Researcher: The target is a bacterial Gfo/Idh/MocA family oxidoreductase, with this sequence: MTLRWGIIGCGDVAERKGGPAIWGVKGSELVAVMRRDATKAEDFARRHGARRWYTKAEELLADPEVNAVYVATPPYLHHHYTVKAAEAGKHVMCEKPMAMNVQQCREMITACKEKGVFFRK

The starting binder, an 88-residue minibinder, is: DDSEENIVPMMISSGGYIYLVELNPVTGRVRVEVAGDPDLTEFMAEAGIRLTDANLRDPKGVEFDYDKAEAAIEAFIDRVRAEYEALQ

Predicted starting complex, target first:
């Protein structure tokens, strides 16, 4: 299959770290980006060729063209957005959490397993 | 027990590819889809990756060790890919 990525939290970490693994890897393309600041979301989309940009994660998760989500928000939001993405049936790549809570990590893995979506730790 | 409910879905990035991996932690069987590469996907299937209990369990031999299993799968994938590339 081809992976069609949406980025939740399209900031500097996304651009420098996980982003190149999306647009620089075979079978993988960037479709959508989300950031609460509309100007920054639009600018990111333009610079990296995303087809759409959003200011709300739920809009990106509802996009039928998106089948995989890269969560590049601050770590305290990793659990929330990973679970929401799994519930939406999207495969998940999450930036490494500076794990404050082992229980959250277990819940993220469990959510992906229960939904049958692939998860990159 | 070979229950499909035990399947652990993983995503692994290595060597310029993304691998969508299904691990059965009871049998050690591994299915690999290589995103956007059906030929390498078939080569991975023919290689028949299977983990042993040493790759699947914590030091006590009781609990599934996700991180250990993931590392073993990545190592197998890297070796199989290198073989594939050498034949190209």
């Amino acid at each position: 299959m081809t992976l069609r990525w949406g980025i939740i939290g399209c900031g500097d970490v996304a651009e420098r770290k996980g982003g190149p693994a999306i647009w620089g890897v075979k079978g993988s393309e960037l479709v959508a980006v989300m950031r609460r600041d509309a100007t920054k979301a639009e600018d990111f989309a333009r610079r990296h060729g995303a087809r759409r940009w959003y200011t709300k994660a739920e809009e990106l998760l509802a996009d039928p063209e998106v089948n995989a989500v890269y969560v590049a928000t601050p770590p305290y939001l990793h659990h929330h957005y990973t679970v929401k993405a799994a519930e939406a049936g999207k495969h998940v790549m999450c930036e490494k959490p500076m794990a404050m809570n082992v229980q959250q990590c277990r819940e993220m893995i469990t959510a992906c397993k229960e939904k049958g979506v692939f998860f990159r730790k | 027990d070979d229950s499909e409910e035990n399947i652990v879905p993983m995503m692994i990035s290595s060597g310029g590819y993304i691998y969508l991996v299904e691990l059965n932690p009871v049998t050690g069987r591994v299915r690999v889809e290589v995103a956007g590469d059906p030929d390498l996907t078939e080569f991975m299937a023919e290689a028949g990756i299977r983990l042993t209990d040493a790759n699947l369990r914590d030091p006590k031999g009781v609990e599934f060790d996700y991180d250990k299993a993931e590392a073993a799968i990545e190592a197998f994938i890297d070796r199989v890919r290198a073989e594939y590339e050498a034949l190209q």

How does it sit?

Modeller: Complexes and binding outcomes alike are computed here, not measured. The binder's first strand runs along the target's C-terminal loop, with binder M11 bonding backbone to backbone with target F119 and resting against W5, F118 and R120. Binder I18, L20, E33 and A35 cover the target's N-terminal region, while Y66 and D67, on the binder's second helix, meet target K121.

Researcher: Taking the best design so far as the parent each time, does I7Y+E22D favour or disfavour predicted binding?

Modeller: It strongly disfavours it. Binder residue 7 only grazes target K113 either way, and the shorter D22 still meets target F118. Binder A35 loses target G27, but so small a change hardly explains the drop.

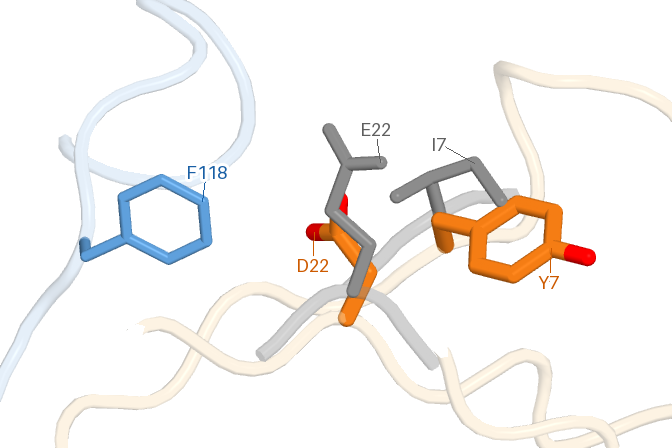
E22D and I7Y with target F118; in close-ups, old side chains are gray, new ones orange and target residues blue. Here and below, any dashes link polar atoms that lie close in one sampled model; only those that persist from model to model count as bonds in the text.

Researcher: Weaker or stronger: the binder with G16D+E33M?

Modeller: Much weaker, as modelled. Binder D16 gains a backbone bond to target K26, while M33 gives up the hydrogen bond to target M1 and leans on F118. Binder M11, L20 and A35 each lose a packing contact, suggesting a less snug fit.

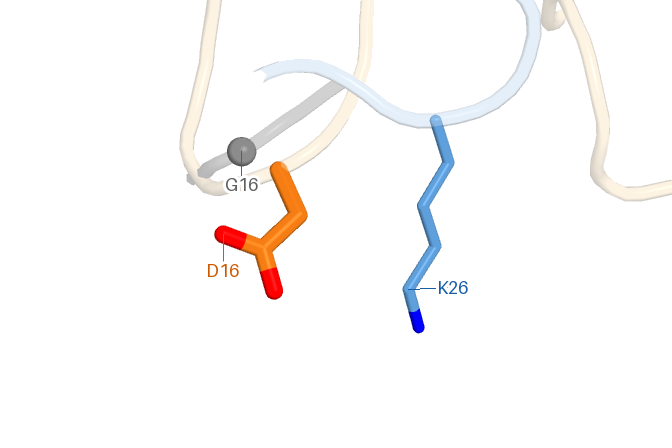
G16D beside target K26.

Researcher: Is M10F+S13A a gain-of-affinity change?

Modeller: No, predicted affinity falls sharply. Binder residue 10 stays marginal to the interface. Without serine's hydroxyl, A13 touches target R120 but cannot hydrogen-bond to it. Binder L20 also loses target L3, and Y66 loses target K121. Either replacement could be responsible.

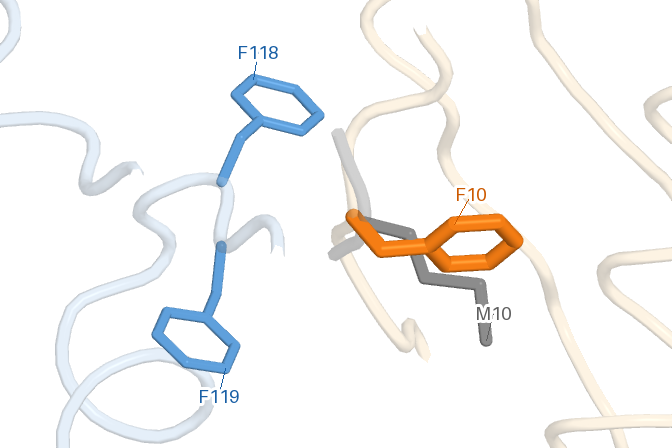
M10F near target F118 and F119.

Researcher: Comment on how M10F+M11F affects binding.

Modeller: It is predicted to disfavour binding heavily, and no reliable complex emerges. Binder M11 fits among target W5, F118 and R120, where a rigid ring may not substitute for a flexible chain. However, M10F has now appeared in both of these weaker designs.

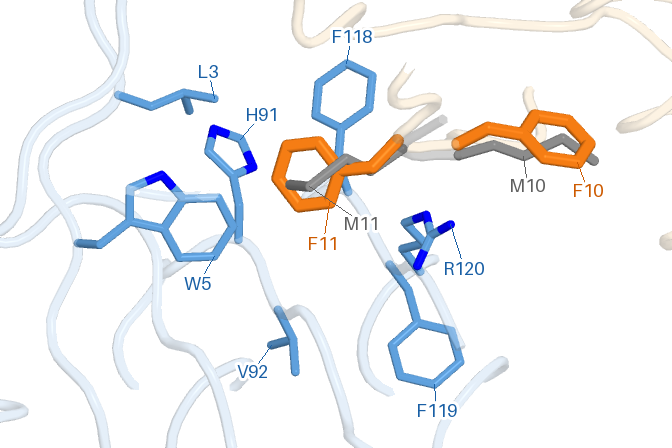
M11F and M10F with target W5, F118, F119 and R120.

Researcher: Weaker or stronger with P9R+S13V?

Modeller: Stronger, by prediction, so this becomes the parent. Proline has no backbone NH to donate. Binder R9 does, and it forms a backbone bond with target F119, trading K113 contact for G116 while keeping V117 and F118. Binder V13 lies against target R120 without the old hydrogen bond. Both replacements suit a strand, so better backbone pairing is a plausible reason.

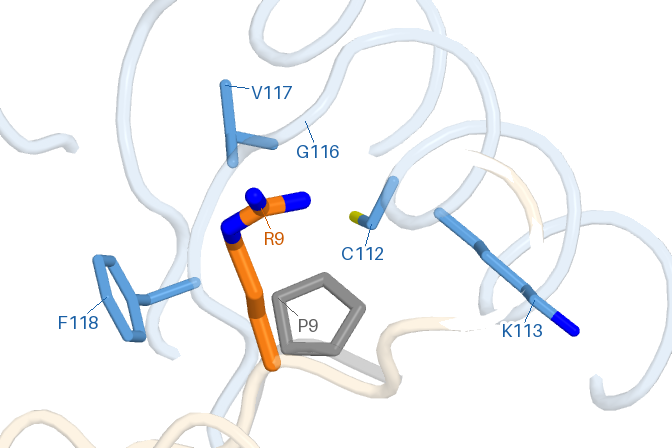
P9R with target K113, G116, V117 and F118.

Researcher: Does M11G+A35V bring a gain in affinity?

Modeller: No, computed affinity drops steeply, with no dependable pose. Glycine removes the binder side chain that lies against target W5, F118 and R120, and may loosen the strand. The effect of enlarging binder A35, next to target G27, cannot be separated from that.

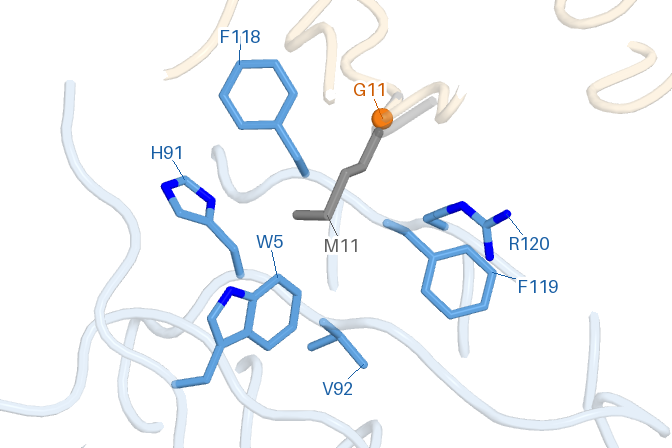
M11G with target W5, F118 and R120.

Researcher: Does I7E+M11D favour binding?

Modeller: It strongly disfavours modelled binding, again leaving the pose uncertain. Binder I7 is peripheral in the parent, so suspicion falls on D11, a short, charged side chain replacing methionine beside the target's aromatic rings.

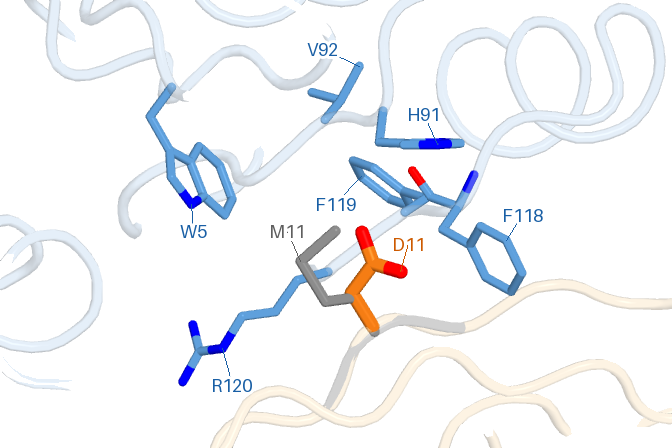
M11D, laid onto the parent's pose, with target W5, F118 and R120.

Researcher: Weaker or stronger with R9P+V13P?

Modeller: Weaker, in the prediction. Binder P9 regains target K113 but forfeits the backbone bond to F119. P13 still touches target R120, and binder E70 gains a salt bridge there. Two prolines in one strand probably cost more than that bridge returns.

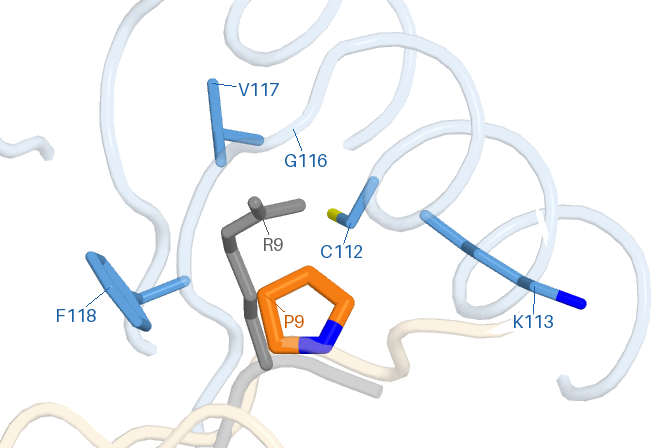
R9P with target K113, G116, V117 and F118.

Researcher: Is V8F+L87A a gain-of-affinity change?

Modeller: Yes, predicted affinity improves, and this is the new parent. Binder V8 has no stable contact, whereas F8 reaches I109 and K113 on a target helix. Binder Y66 also settles against target I109, though it loses a bond to F119. Binder residue 87 stays off the interface, so the added ring is the likelier contributor.

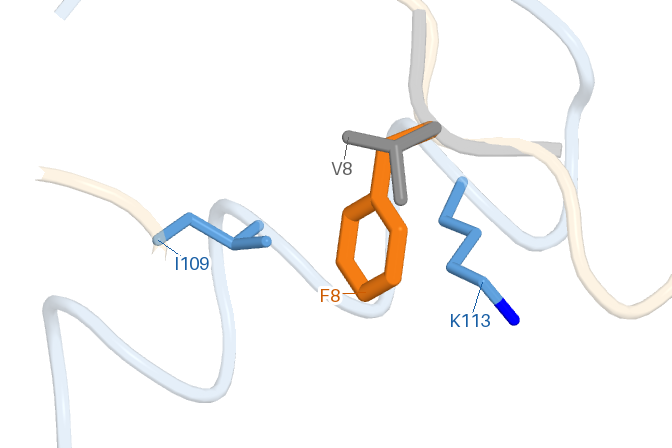
V8F with target I109 and K113.

Researcher: Comment on the effect of E22K+A35V.

Modeller: It greatly disfavours computed binding, and the binder finds no convincing position. Binder E22 lies against target F118, and lysine reverses its charge near a basic stretch of the target. That may be the problem, although binder V35, beside target G27, is also different.

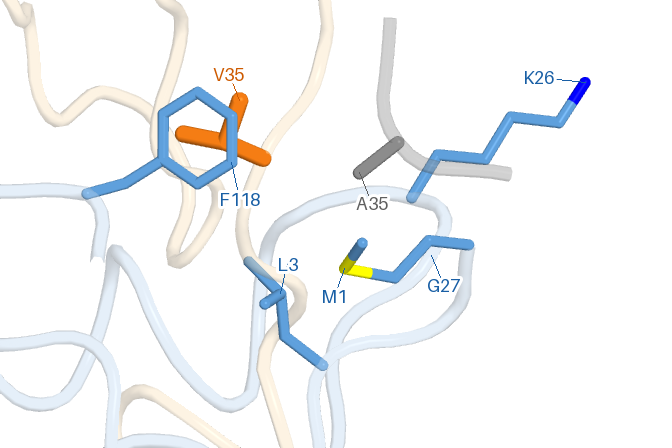
A35V, laid onto the parent's pose, with target L3, K26 and G27.

Researcher: Weaker or stronger with Y17F+V21E+E33I?

Modeller: Far weaker, as predicted, without a trustworthy pose. In the parent, binder Y17 rests on target K26, V21 skims target F118 and E33 bonds to the target's M1 backbone. Glutamate at 21 might upset the binder's own sheet, but the three effects are inseparable.

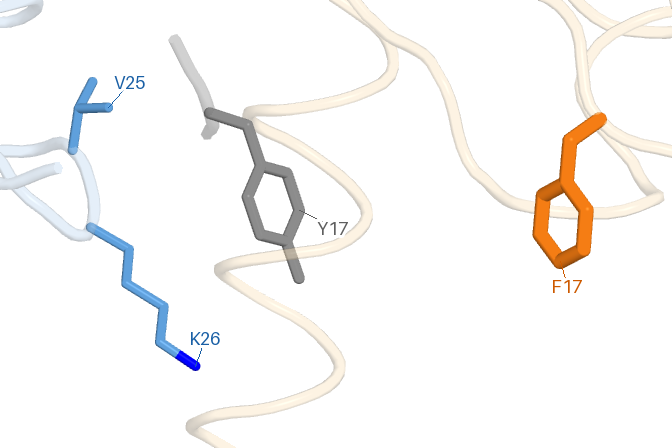
Y17F, laid onto the parent's pose, with target V25 and K26.

Researcher: Does R9M+Y66E raise affinity?

Modeller: No, it greatly reduces modelled affinity. Binder M9 keeps target G116 and F118 but loses V117 and the F119 backbone bond, so having an NH is not enough in this design. Binder E66 loses the tyrosine's packing on target K121 and only brushes I109, which binder F8 also leaves. Contacts with target K26 go too.

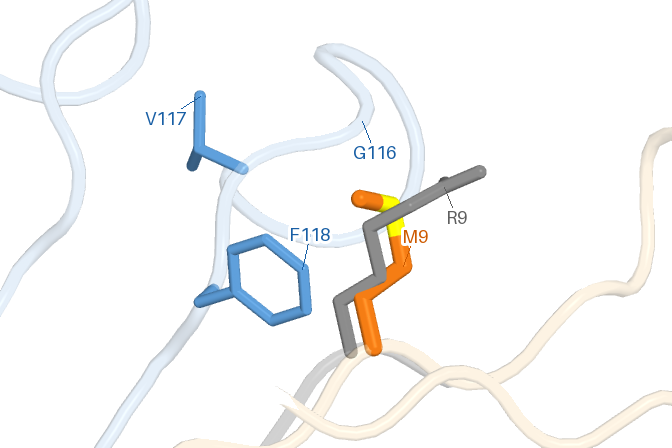
R9M with target G116, V117 and F118.

Researcher: Does P25I+A35V+E46R favour or disfavour binding?

Modeller: It favours predicted binding, and all three are carried forward. Binder V35 keeps target G27 and also reaches the hydrophobic L3. Binder E4 and I7 gain backbone bonds to target K113, while contacts with K26 and W5 are shed. Neither binder 25 nor 46 makes lasting contact, though they could act through the fold. A35V also appears in two much weaker designs, so context matters and it cannot take sole credit.

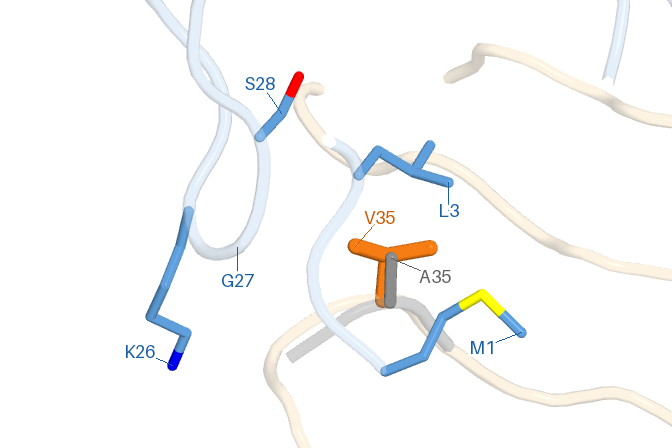
A35V with target M1, L3, K26 and G27.

Researcher: Weaker or stronger with F8L+L20W?

Modeller: Much weaker, by computation. Binder L8 keeps target K113 but no longer reaches I109. W20 keeps target F118 and swaps M1 for L3 and H91. Binder E4 and I7 lose their bonds to target K113, and E33 its bond to target M1. The bulky tryptophan may be prying the surfaces apart.

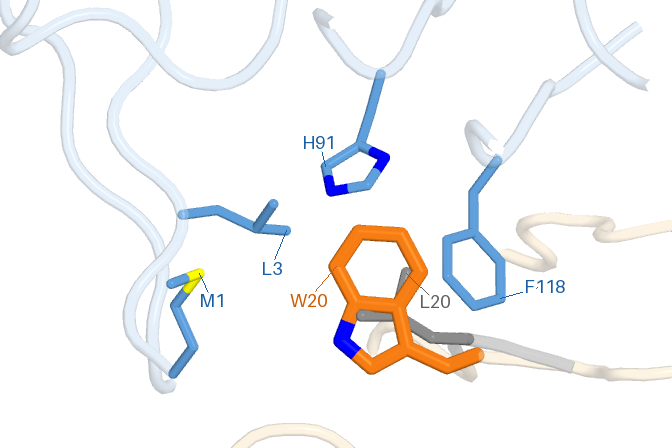
L20W with target M1, L3, H91 and F118.

Researcher: Is E5F+R9E a gain-of-affinity change?

Modeller: No, predicted affinity falls a long way, and the binder docks differently. Binder F5 trades a backbone bond to target K113 for packing on I109, K113 and F119. E9 leaves the target's G116 to F119 stretch and forms salt bridges with K96 and K121. These attractive contacts belong to another pose and apparently do not replace the original fit.

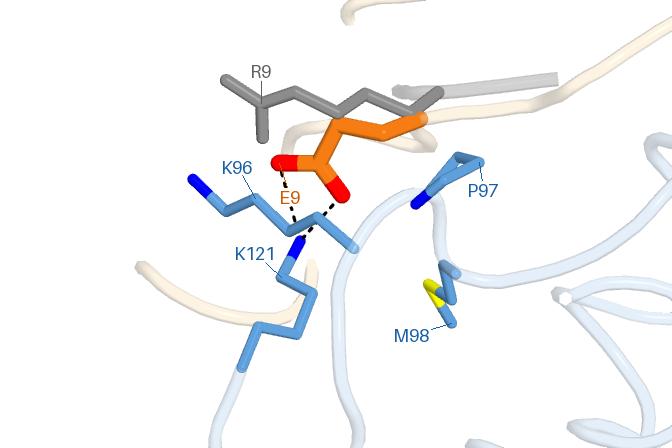
R9E, with the old binder laid onto the new pose, beside target K96, P97, M98 and K121.

Researcher: Comment on whether F8I+E33S favours or disfavours binding.

Modeller: It does neither: predicted binding is about the same, and the parent stays. Binder I8 keeps only target K113, S33 lets go of target M1, and the bonds from binder E4 and I7 disappear. These contacts therefore look dispensable. Their loss with F8L+L20W now seems less important, pointing toward the tryptophan there.

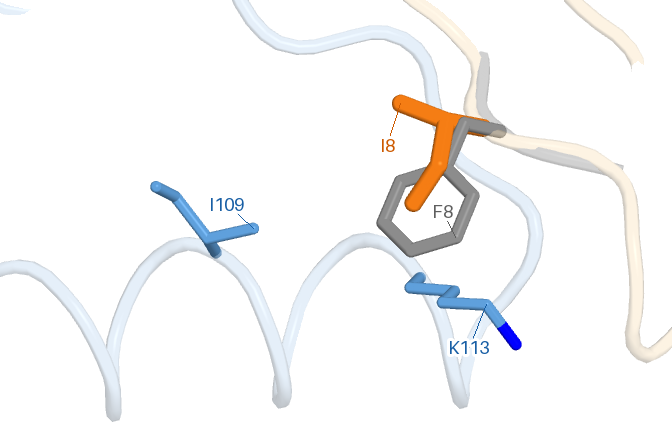
F8I with target I109 and K113.

Researcher: Weaker or stronger with I18A+E33F+Y66V?

Modeller: Far weaker, as modelled. Binder A18 scarcely reaches target L3 and V25, which isoleucine covers. V66 loses target I109 and only grazes K121. F33 touches target M1 without the hydrogen bond. Shrinking two packing side chains on opposite sides of the interface probably matters, though F33 may contribute.

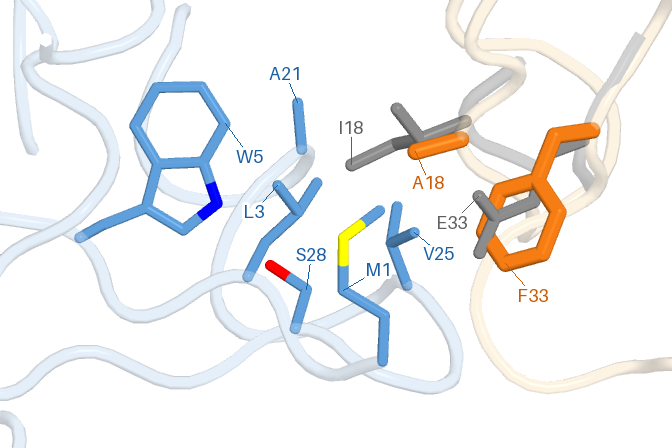
I18A and E33F with target M1, L3, W5 and V25.

Researcher: Does M11D+G36Q improve affinity?

Modeller: No, computed affinity is greatly reduced, with no credible pose. Aspartate again replaces the binder's methionine against target W5, F118 and R120. Glutamine could also strain the binder loop at G36, which lightly touches target M1, K26 and G27.

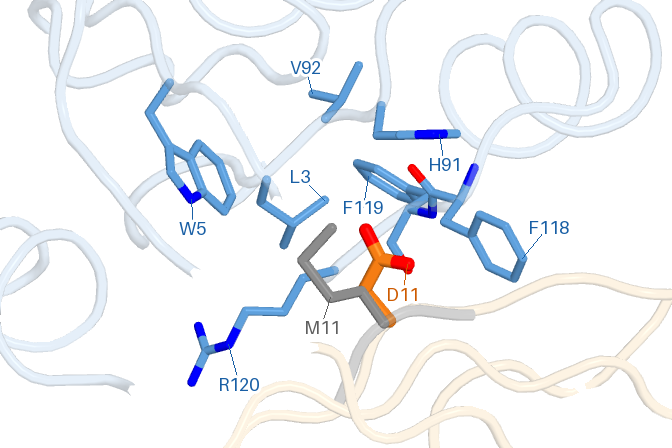
M11D, laid onto the parent's pose, with target W5, F118 and R120.

Researcher: Does E4D+E33D favour or disfavour binding?

Modeller: Neither; the prediction is essentially unchanged, so the parent stays. Binder D4 keeps the backbone bond to target K113, which needs no particular side chain. D33 still bonds to target M1, though it no longer packs there. Shorter acids seem tolerated at both positions.

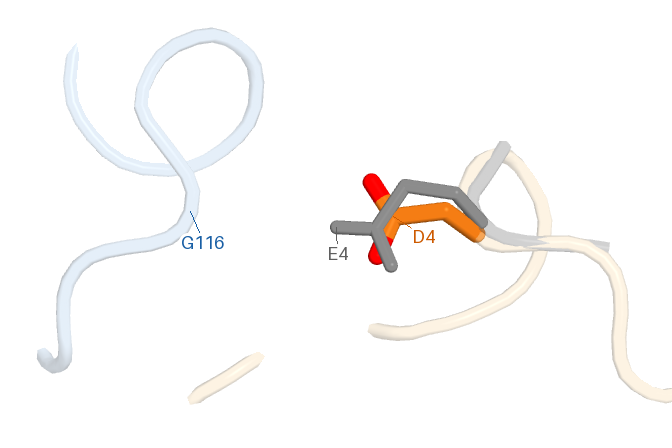
E4D near target G116.

Researcher: Which design is best overall?

Modeller: The one carrying V8F+P9R+S13V+P25I+A35V+E46R+L87A. It has a confidently modelled interface and is predicted to bind far better than the start. Its sequence is: DDSEENIFRMMIVSGGYIYLVELNIVTGRVRVEVVGDPDLTEFMARAGIRLTDANLRDPKGVEFDYDKAEAAIEAFIDRVRAEYEAAQ

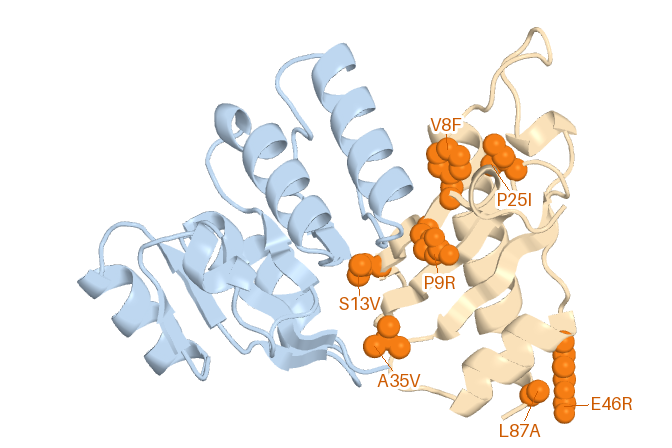
The final complex, with the target pale blue, the binder pale orange and side chains that differ from the start as orange spheres.

Researcher: What does this target want from a binder?

Modeller: The predictions favour a proline-free binder strand paired with the target's F119 backbone, with arginine at 9, methionine at 11 and valine at 13. Flexible, hydrophobic M11 looks central, since every design replacing it loses a reliable pose. Around that strand, they favour medium-sized aliphatic binder residues at 18, 20 and 35 over target M1, L3, V25 and F118, and glutamate at 22 against F118. Binder Y66 covers target I109 and K121, D67 pairs with K121, and a sizeable hydrophobe at 8 meets K113.

Binder 33 tolerates serine or aspartate, whereas hydrophobic residues there appear only in much weaker designs. The predictions also argue against phenylalanine at binder 10, tryptophan at 20, an acid at 9 or 11, and trimming 18 or 66. Because every design combines replacements, these preferences for single positions remain inferences.